Nanobody variants against a Clostridiaceae HEAT repeat protein

The target is a HEAT repeat domain-containing protein from a Clostridiaceae bacterium.

Target sequence: MFRITTEKIEKWKSKNNVDKILKAMNYKDSSIRLAAIKAAGTMKNEQLLNTLILFLRDDPDPTIRLNAAEALGKMGVARSQDHLAYVGENDTDEKVREKAMEATKEIIAKKMQTEE

Starting nanobody, numbered sequentially: DVQLVESGGGVVQPGGSLRLSCVASGYTSGISSMGWYRQAPGKEREKVAHILSLGFIHYADSAKGRFTISRDESKNTVYLQMNSLRPEDTAAYYCRAFNLDLMRDYWGQGTLVTVSS

Folding the sequences together gives this model.
């Protein structure tokens, strides 16, 4: 039986295997997708960043949007800040709005630390 | 700029099917995702399905197993095949495109779907 497990996601994260993490982010099992989203937040990579922003802005599942916001805050890349701020004001789901605002503040705080 | 034109809406009996189309024109090379939203009278607009430029597809729970989003090879046209339609699927359906680099949303005019006997 060939399937993605959370153990595989942790291994791919530790090896910086972006392609495998991307495939897991599109997996049918939602717990696997969420684990991959969390892993992507620890792996500074342009394609993962872009995919997380698209999940934040476009995914019909508010749980996915919420976890994308959290992952983007953890990743801390300035380019996601305006997307998170927009979602913090405009998302239909209250928990997604709150998480996006929290992630925005997290990125701003990290930016101030590195610029000092 | 980007223009989106929807078609395929109409009136159908419960259990019926409709196929919505969305044709994008203009500066389409920067489109990062396309998808479908719907809004029933008196309700908030909700996401139904999306497809990313990488081919990733996700559905809202209300659409899973009944609706299928697809894209032709040109990436200029997106479809929503809606099967086993129910009265609660009655809504205006809107196509949305998103350009990630420009942080720009584009919306179609909407196409009405009515499911009633």
């Amino acid at each position: 039986m060939f399937r993605i497990t959370t153990e595989k996601i942790e291994k791919w994260k530790s090896k910086n295997n972006v392609d495998k993490i991307l495939k897991a982010m599109n997996y049918k099992d939602s717990s696997i997708r969420l684990a991959a989203i969390k892993a992507a937040g620890t792996m500074k990579n342009e394609q993962l960043l872009n995919t997380l922003i698209l999940f934040l802005r476009d995914d019909p599942d508010p749980t996915i949007r919420l976890n994308a916001a959290e992952a983007l805050g953890k990743m801390g890349v300035a380019r996601s800040q305006d997307h998170l701020a927009y979602v913090g004001e405009n998302d239909t789901d209250e928990k997604v709005r709150e998480k996006a605002m929290e992630a925005t503040k997290e990125i701003i705080a990290k930016k101030m630390q590195t610029e000092e | 700029d980007v223009q989106l034109v929807e078609s395929g809406g109409g009136v159908v009996q419960p259990g019926g099917s409709l196929r919505l189309s969305c044709v994008a024109s203009g500066y389409t090379s920067g489109i990062s995702s396309m998808g479908w939203y719907r809004q029933a009278p008196g309700k908030e607009r909700e996401k139904v399905a999306h497809i990313l430029s990488l081919g990733f597809i996700h559905y809202a729970d209300s659409a899973k197993g009944r609706f299928t989003i697809s894209r032709d090879e040109s990436k200029n046209t997106v479809y929503l095949q809606m099967n086993s339609l129910r009265p609660e699927d009655t809504a205006a359906y809107y196509c949305r495109a998103f350009n990630l680099d420009l942080m720009r949303d584009y919306w179609g005019q909407g196409t009405l779907v009515t499911v009633s006997s």

All structures and effects on binding are computed, and none has been checked by experiment.

The first variant changes binder F to R at position 56, in CDR2, where the ring lies against target L22, N26, T51 and F55. Relative to the starting design, the predicted binding outcome is a loss. The arginine pairs with target D59 but sits near R33 and gives up L22, T51 and F55, suggesting charge repulsion and poorer nonpolar packing.

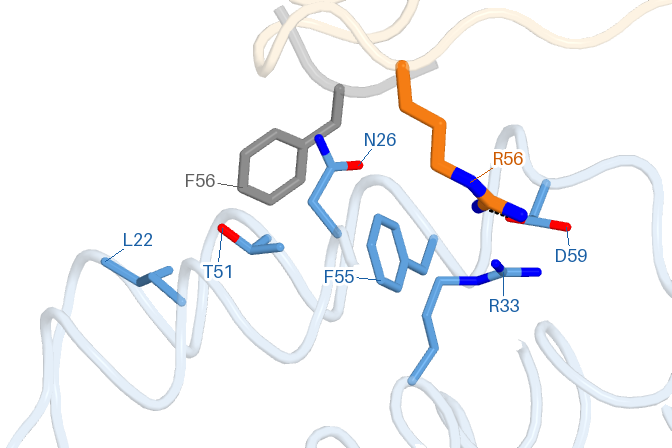
F to R at position 56, with the old side chain gray, the new one orange, and target L22, R33, F55 and D59 blue. Dashes in these pictures mark polar contacts in a single prediction; only those that persist from model to model count as bonds in the text.

The next variant combines F to Y at position 56 with L to Q at position 100, whose CDR3 leucine contacts target N50, I53 and L54. With both present, the binder's hold is expected to loosen greatly. No reliable bound arrangement emerges; either added polar group could be responsible.

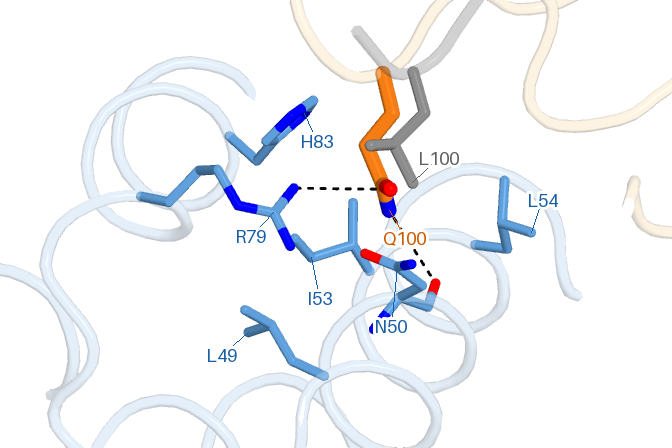
L to Q at position 100, with target N50, I53 and L54.

Mutating L to S at position 100 alters the same leucine alone. The binder is predicted to end up binding far worse. Its placement is uncertain, but a small polar serine probably cannot cover the nonpolar helix surface at target I53 and L54.

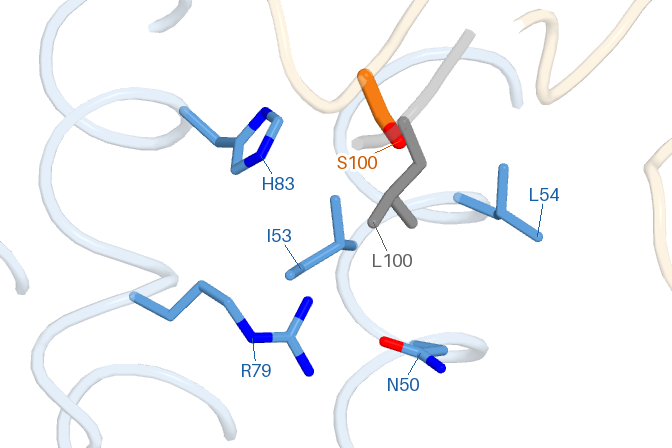
L to S at position 100, with target N50, I53 and L54.

In CDR2, H to Y at position 50 replaces a histidine that rests on target D58, D59 and P60 and hydrogen-bonds to the D58 backbone. This variant binds better in the model and becomes the best design so far. Tyrosine keeps those neighbors and bonds to D59 instead, while binder A60 gains contact with target P60. The longer reach of the hydroxyl may suit this acidic loop.

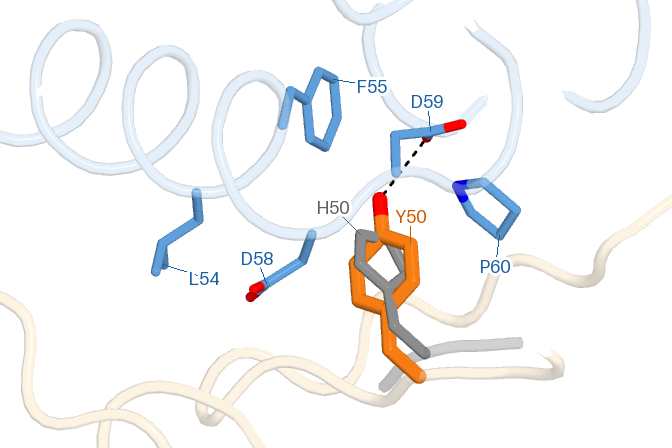
H to Y at position 50, with target D58, D59 and P60.

On that background, H to F at position 58 accompanies F to P at position 98. The histidine hydrogen-bonds to target R33, and the phenylalanine contacts target L54, R57 and H83. The computed result is a large loss relative to the best design so far. The binder shifts, its F58 meeting target P60 and its P98 retaining only target L54. The missing hydrogen bond, reduced packing or proline's backbone constraint could each contribute.

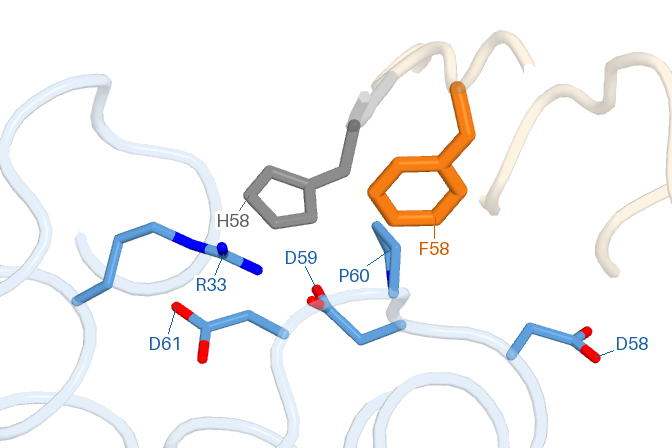
H to F at position 58, with target R33, D59 and P60.

Mutating L to R at position 100 replaces the leucine beside target N50, I53 and L54 with a charged residue. When introduced, it severely impairs predicted binding. The complex cannot be modeled with confidence, plausibly because this patch favors a nonpolar partner.

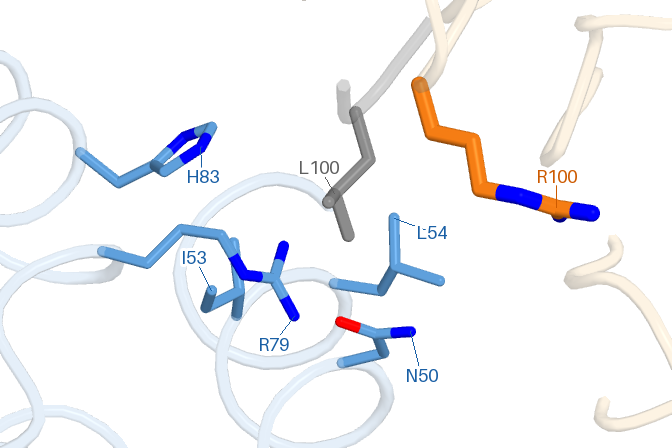
L to R at position 100, overlaid on the earlier pose with target I53, L54 and R79.

Another variant pairs I to T at position 57, which grazes target N26, with M to I at position 103, which contacts target D82, H83 and Y86. Against the best design so far, the predicted outcome is a gain, and both mutations carry forward. Binder T57 has no persistent target contact and I103 keeps only H83, so the contacts do not explain the improvement.

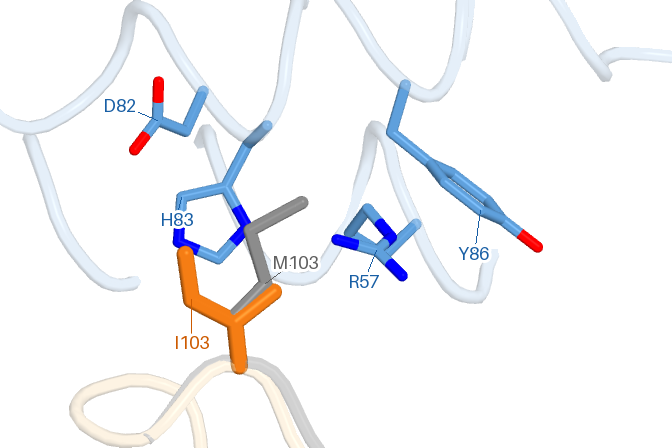
M to I at position 103, with target D82, H83 and Y86.

Four mutations follow together: S to F at position 32, Y to I at position 50, F to Y at position 56 and D to W at position 101. On the target, the old residues respectively touch L54, the D58 to P60 stretch, L22 and N26, and R79. With these present, the modeled hold loosens sharply. No dependable structure results, though removing the hydrogen bond to target D59 and the salt bridge to R79 may contribute.

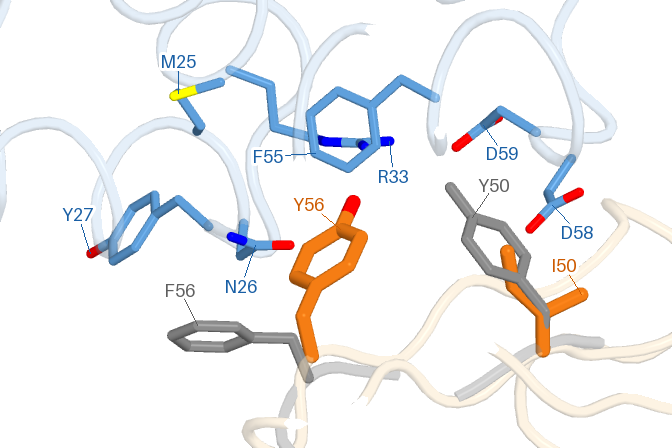
F to Y at position 56 and Y to I at position 50, overlaid on the earlier pose with target N26, F55 and D59.

A separate set comprises S to L at position 32, S to Y at position 33, Y to G at position 59 and R to K at position 96. Binder S32 touches target L54, S33 and R96 engage target D58, and Y59 brushes target P60. The binder is expected to end up binding much worse. Its position is unresolved; crowding from the larger CDR1 side chains is one possible cause.

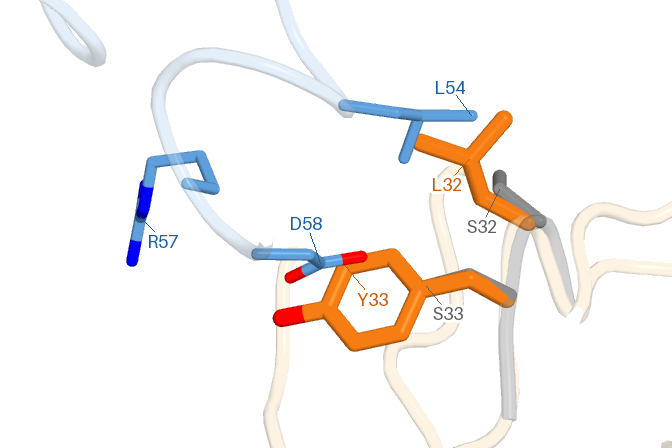
S to L at position 32 and S to Y at position 33, overlaid on the earlier pose with target L54, R57 and D58.

Alone, R to K at position 96 replaces an arginine that forms a salt bridge with target D58 near the positive R57. The prediction is roughly no gain and no loss, so arginine stays. Lysine preserves the bridge, suggesting that the preceding loss involves the other mutations.

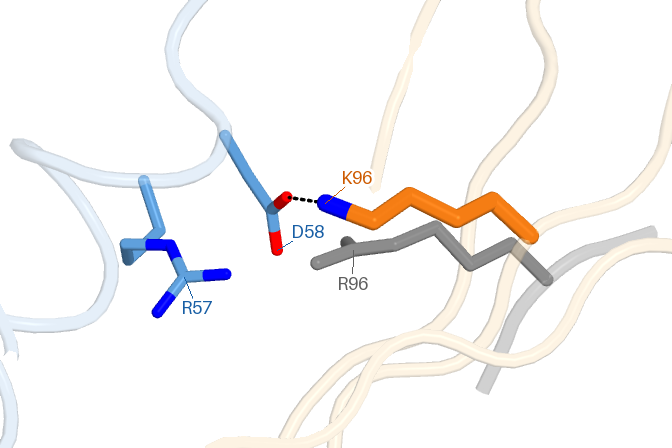
R to K at position 96, with target R57 and D58.

Next, Y to R at position 50 and F to L at position 56 replace the rings facing target D58 to P60 and target L22 and N26, respectively. Computed binding falls far below that of the best design so far. There is no trustworthy placement to inspect, but either ring's broad packing surface may be missed.

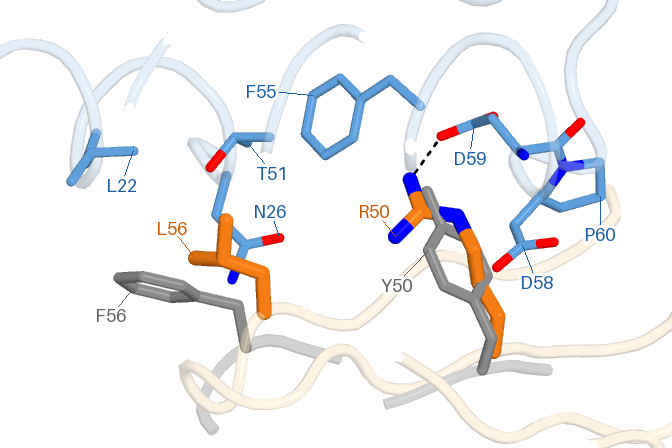
Y to R at position 50 and F to L at position 56, with target L22, N26, D59 and P60.

Mutating I to L at position 103 moves a branch in the side chain touching target H83. This change greatly impairs predicted binding. Leucine keeps H83 and adds target D82, so the contacts leave the loss unexplained.

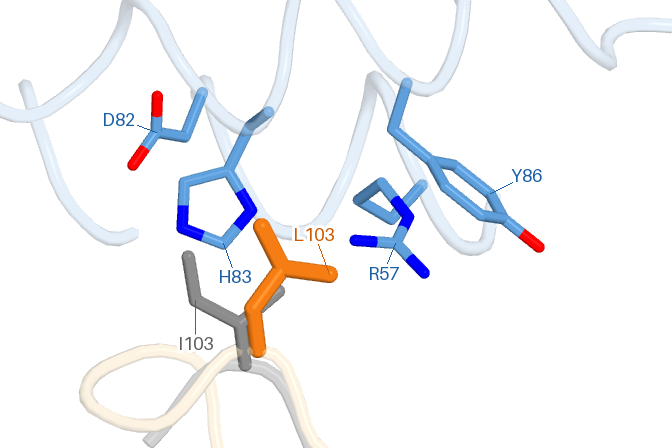
I to L at position 103, with target D82, H83 and Y86.

Another variant combines Y to H at position 50, L to A at position 100, D to E at position 101 and I to M at position 103. The old residues' target partners include, respectively, D59, the I53 and L54 patch, R79 and H83. The predicted outcome is a large loss against the best design so far. No bound geometry is established, although shortening the leucine and reversing the tyrosine gain are both plausible causes.

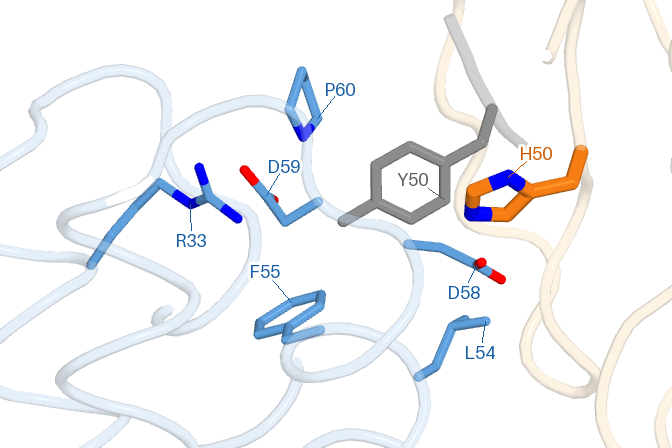
Y to H at position 50, with target D58, D59 and P60.

A further set is S to D at position 32, H to N at position 58, Y to M at position 59 and I to M at position 103. Beforehand, these respectively touch target L54, N26 and R33, P60 (lightly), and H83. With all four present, the hold is predicted to tighten, and this becomes the best design so far. Binder N58 hydrogen-bonds to target D59, M103 spans target D82, H83 and Y86, and Y50 gains a bond to target R33. Contacts at positions 32 and 59 are unchanged. The new bonds and wider packing may help, but no mutation is isolated.

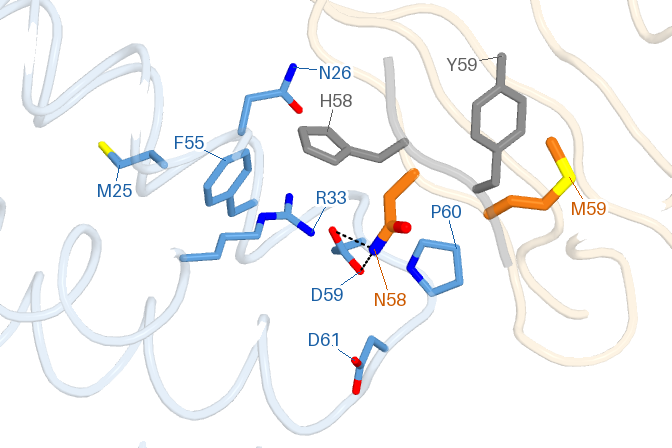
H to N at position 58 and Y to M at position 59, with target R33, D59 and P60.

From there come Y to H at position 50, L to N at position 54, M to Y at position 59 and M to S at position 103. Binder Y50 and M103 make the contacts just described, while binder L54 skims target L22, Q47 and T51, and M59 skims target P60. This variant binds far worse in the model and is dropped. Binder H50 trades bonds to target R33 and D59 for one to the D58 backbone, and S103 bonds to target R57 but leaves the H83 helix. Both changes may contribute.

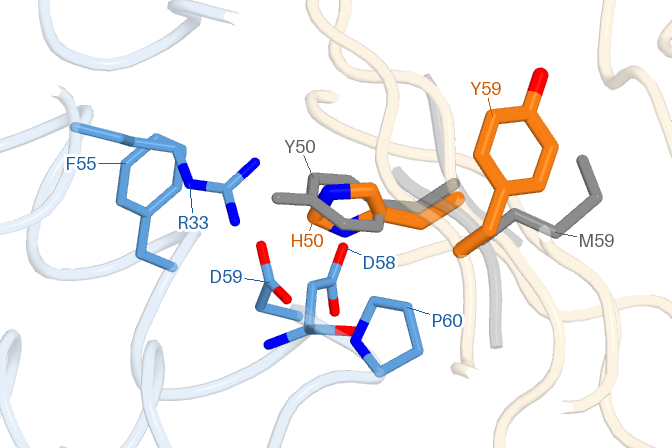
Y to H at position 50 and M to Y at position 59, with target R33, D58, D59 and P60.

Mutating R to W at position 96 replaces the salt bridge partner of target D58. The computed result is a large loss relative to the best design so far. Tryptophan merely rests against D58, and binder Y50 loses its bond to target R33. Since lysine is tolerated, positive charge probably matters here.

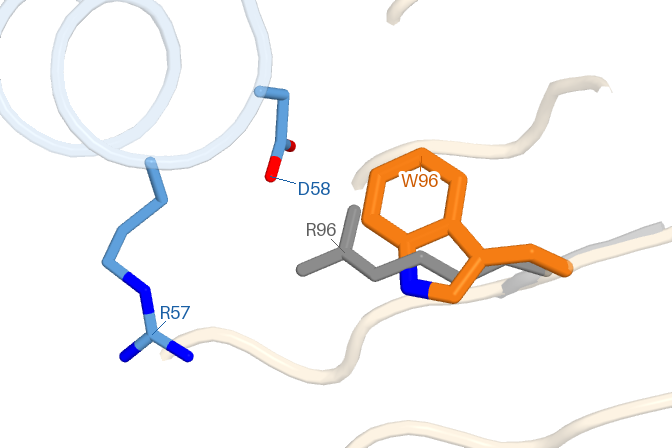
R to W at position 96, with target R57 and D58.

The best design overall differs from the start by D32, Y50, T57, N58 and M59. It is predicted to bind far better, with a confidently modeled interface.

Final sequence: DVQLVESGGGVVQPGGSLRLSCVASGYTSGIDSMGWYRQAPGKEREKVAYILSLGFTNMADSAKGRFTISRDESKNTVYLQMNSLRPEDTAAYYCRAFNLDLMRDYWGQGTLVTVSS

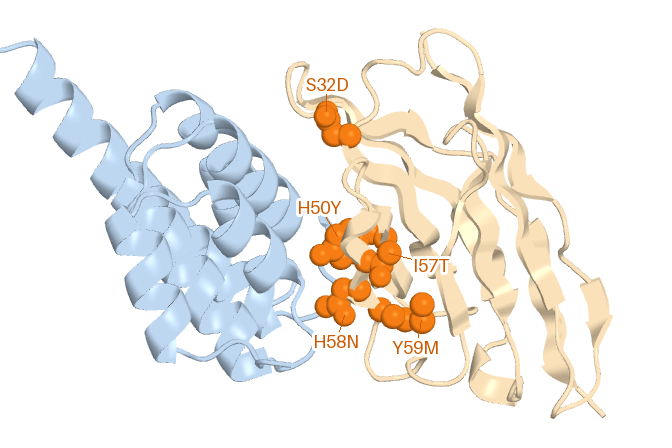
The final complex, with the target pale blue, the binder pale orange and side chains that differ from the start as orange spheres.

The predictions favor nonpolar packing on the target's helices, combined with polar partners for its D58 and D59. The clearest binder preferences are leucine at 100 against target I53 and L54, tyrosine at 50 beside target D59, and arginine or lysine at 96 opposite target D58. Phenylalanine at 56 is favored over arginine near target L22 and F55. Binder S33, N58, F98 and D101 also form the interface, though their support comes only from combined mutations. Position 103 accepts methionine or isoleucine in the improved designs, but leucine fares poorly. The predictions argue against polar or charged residues at 100, positive charge at 56, and a bulky neutral residue at 96.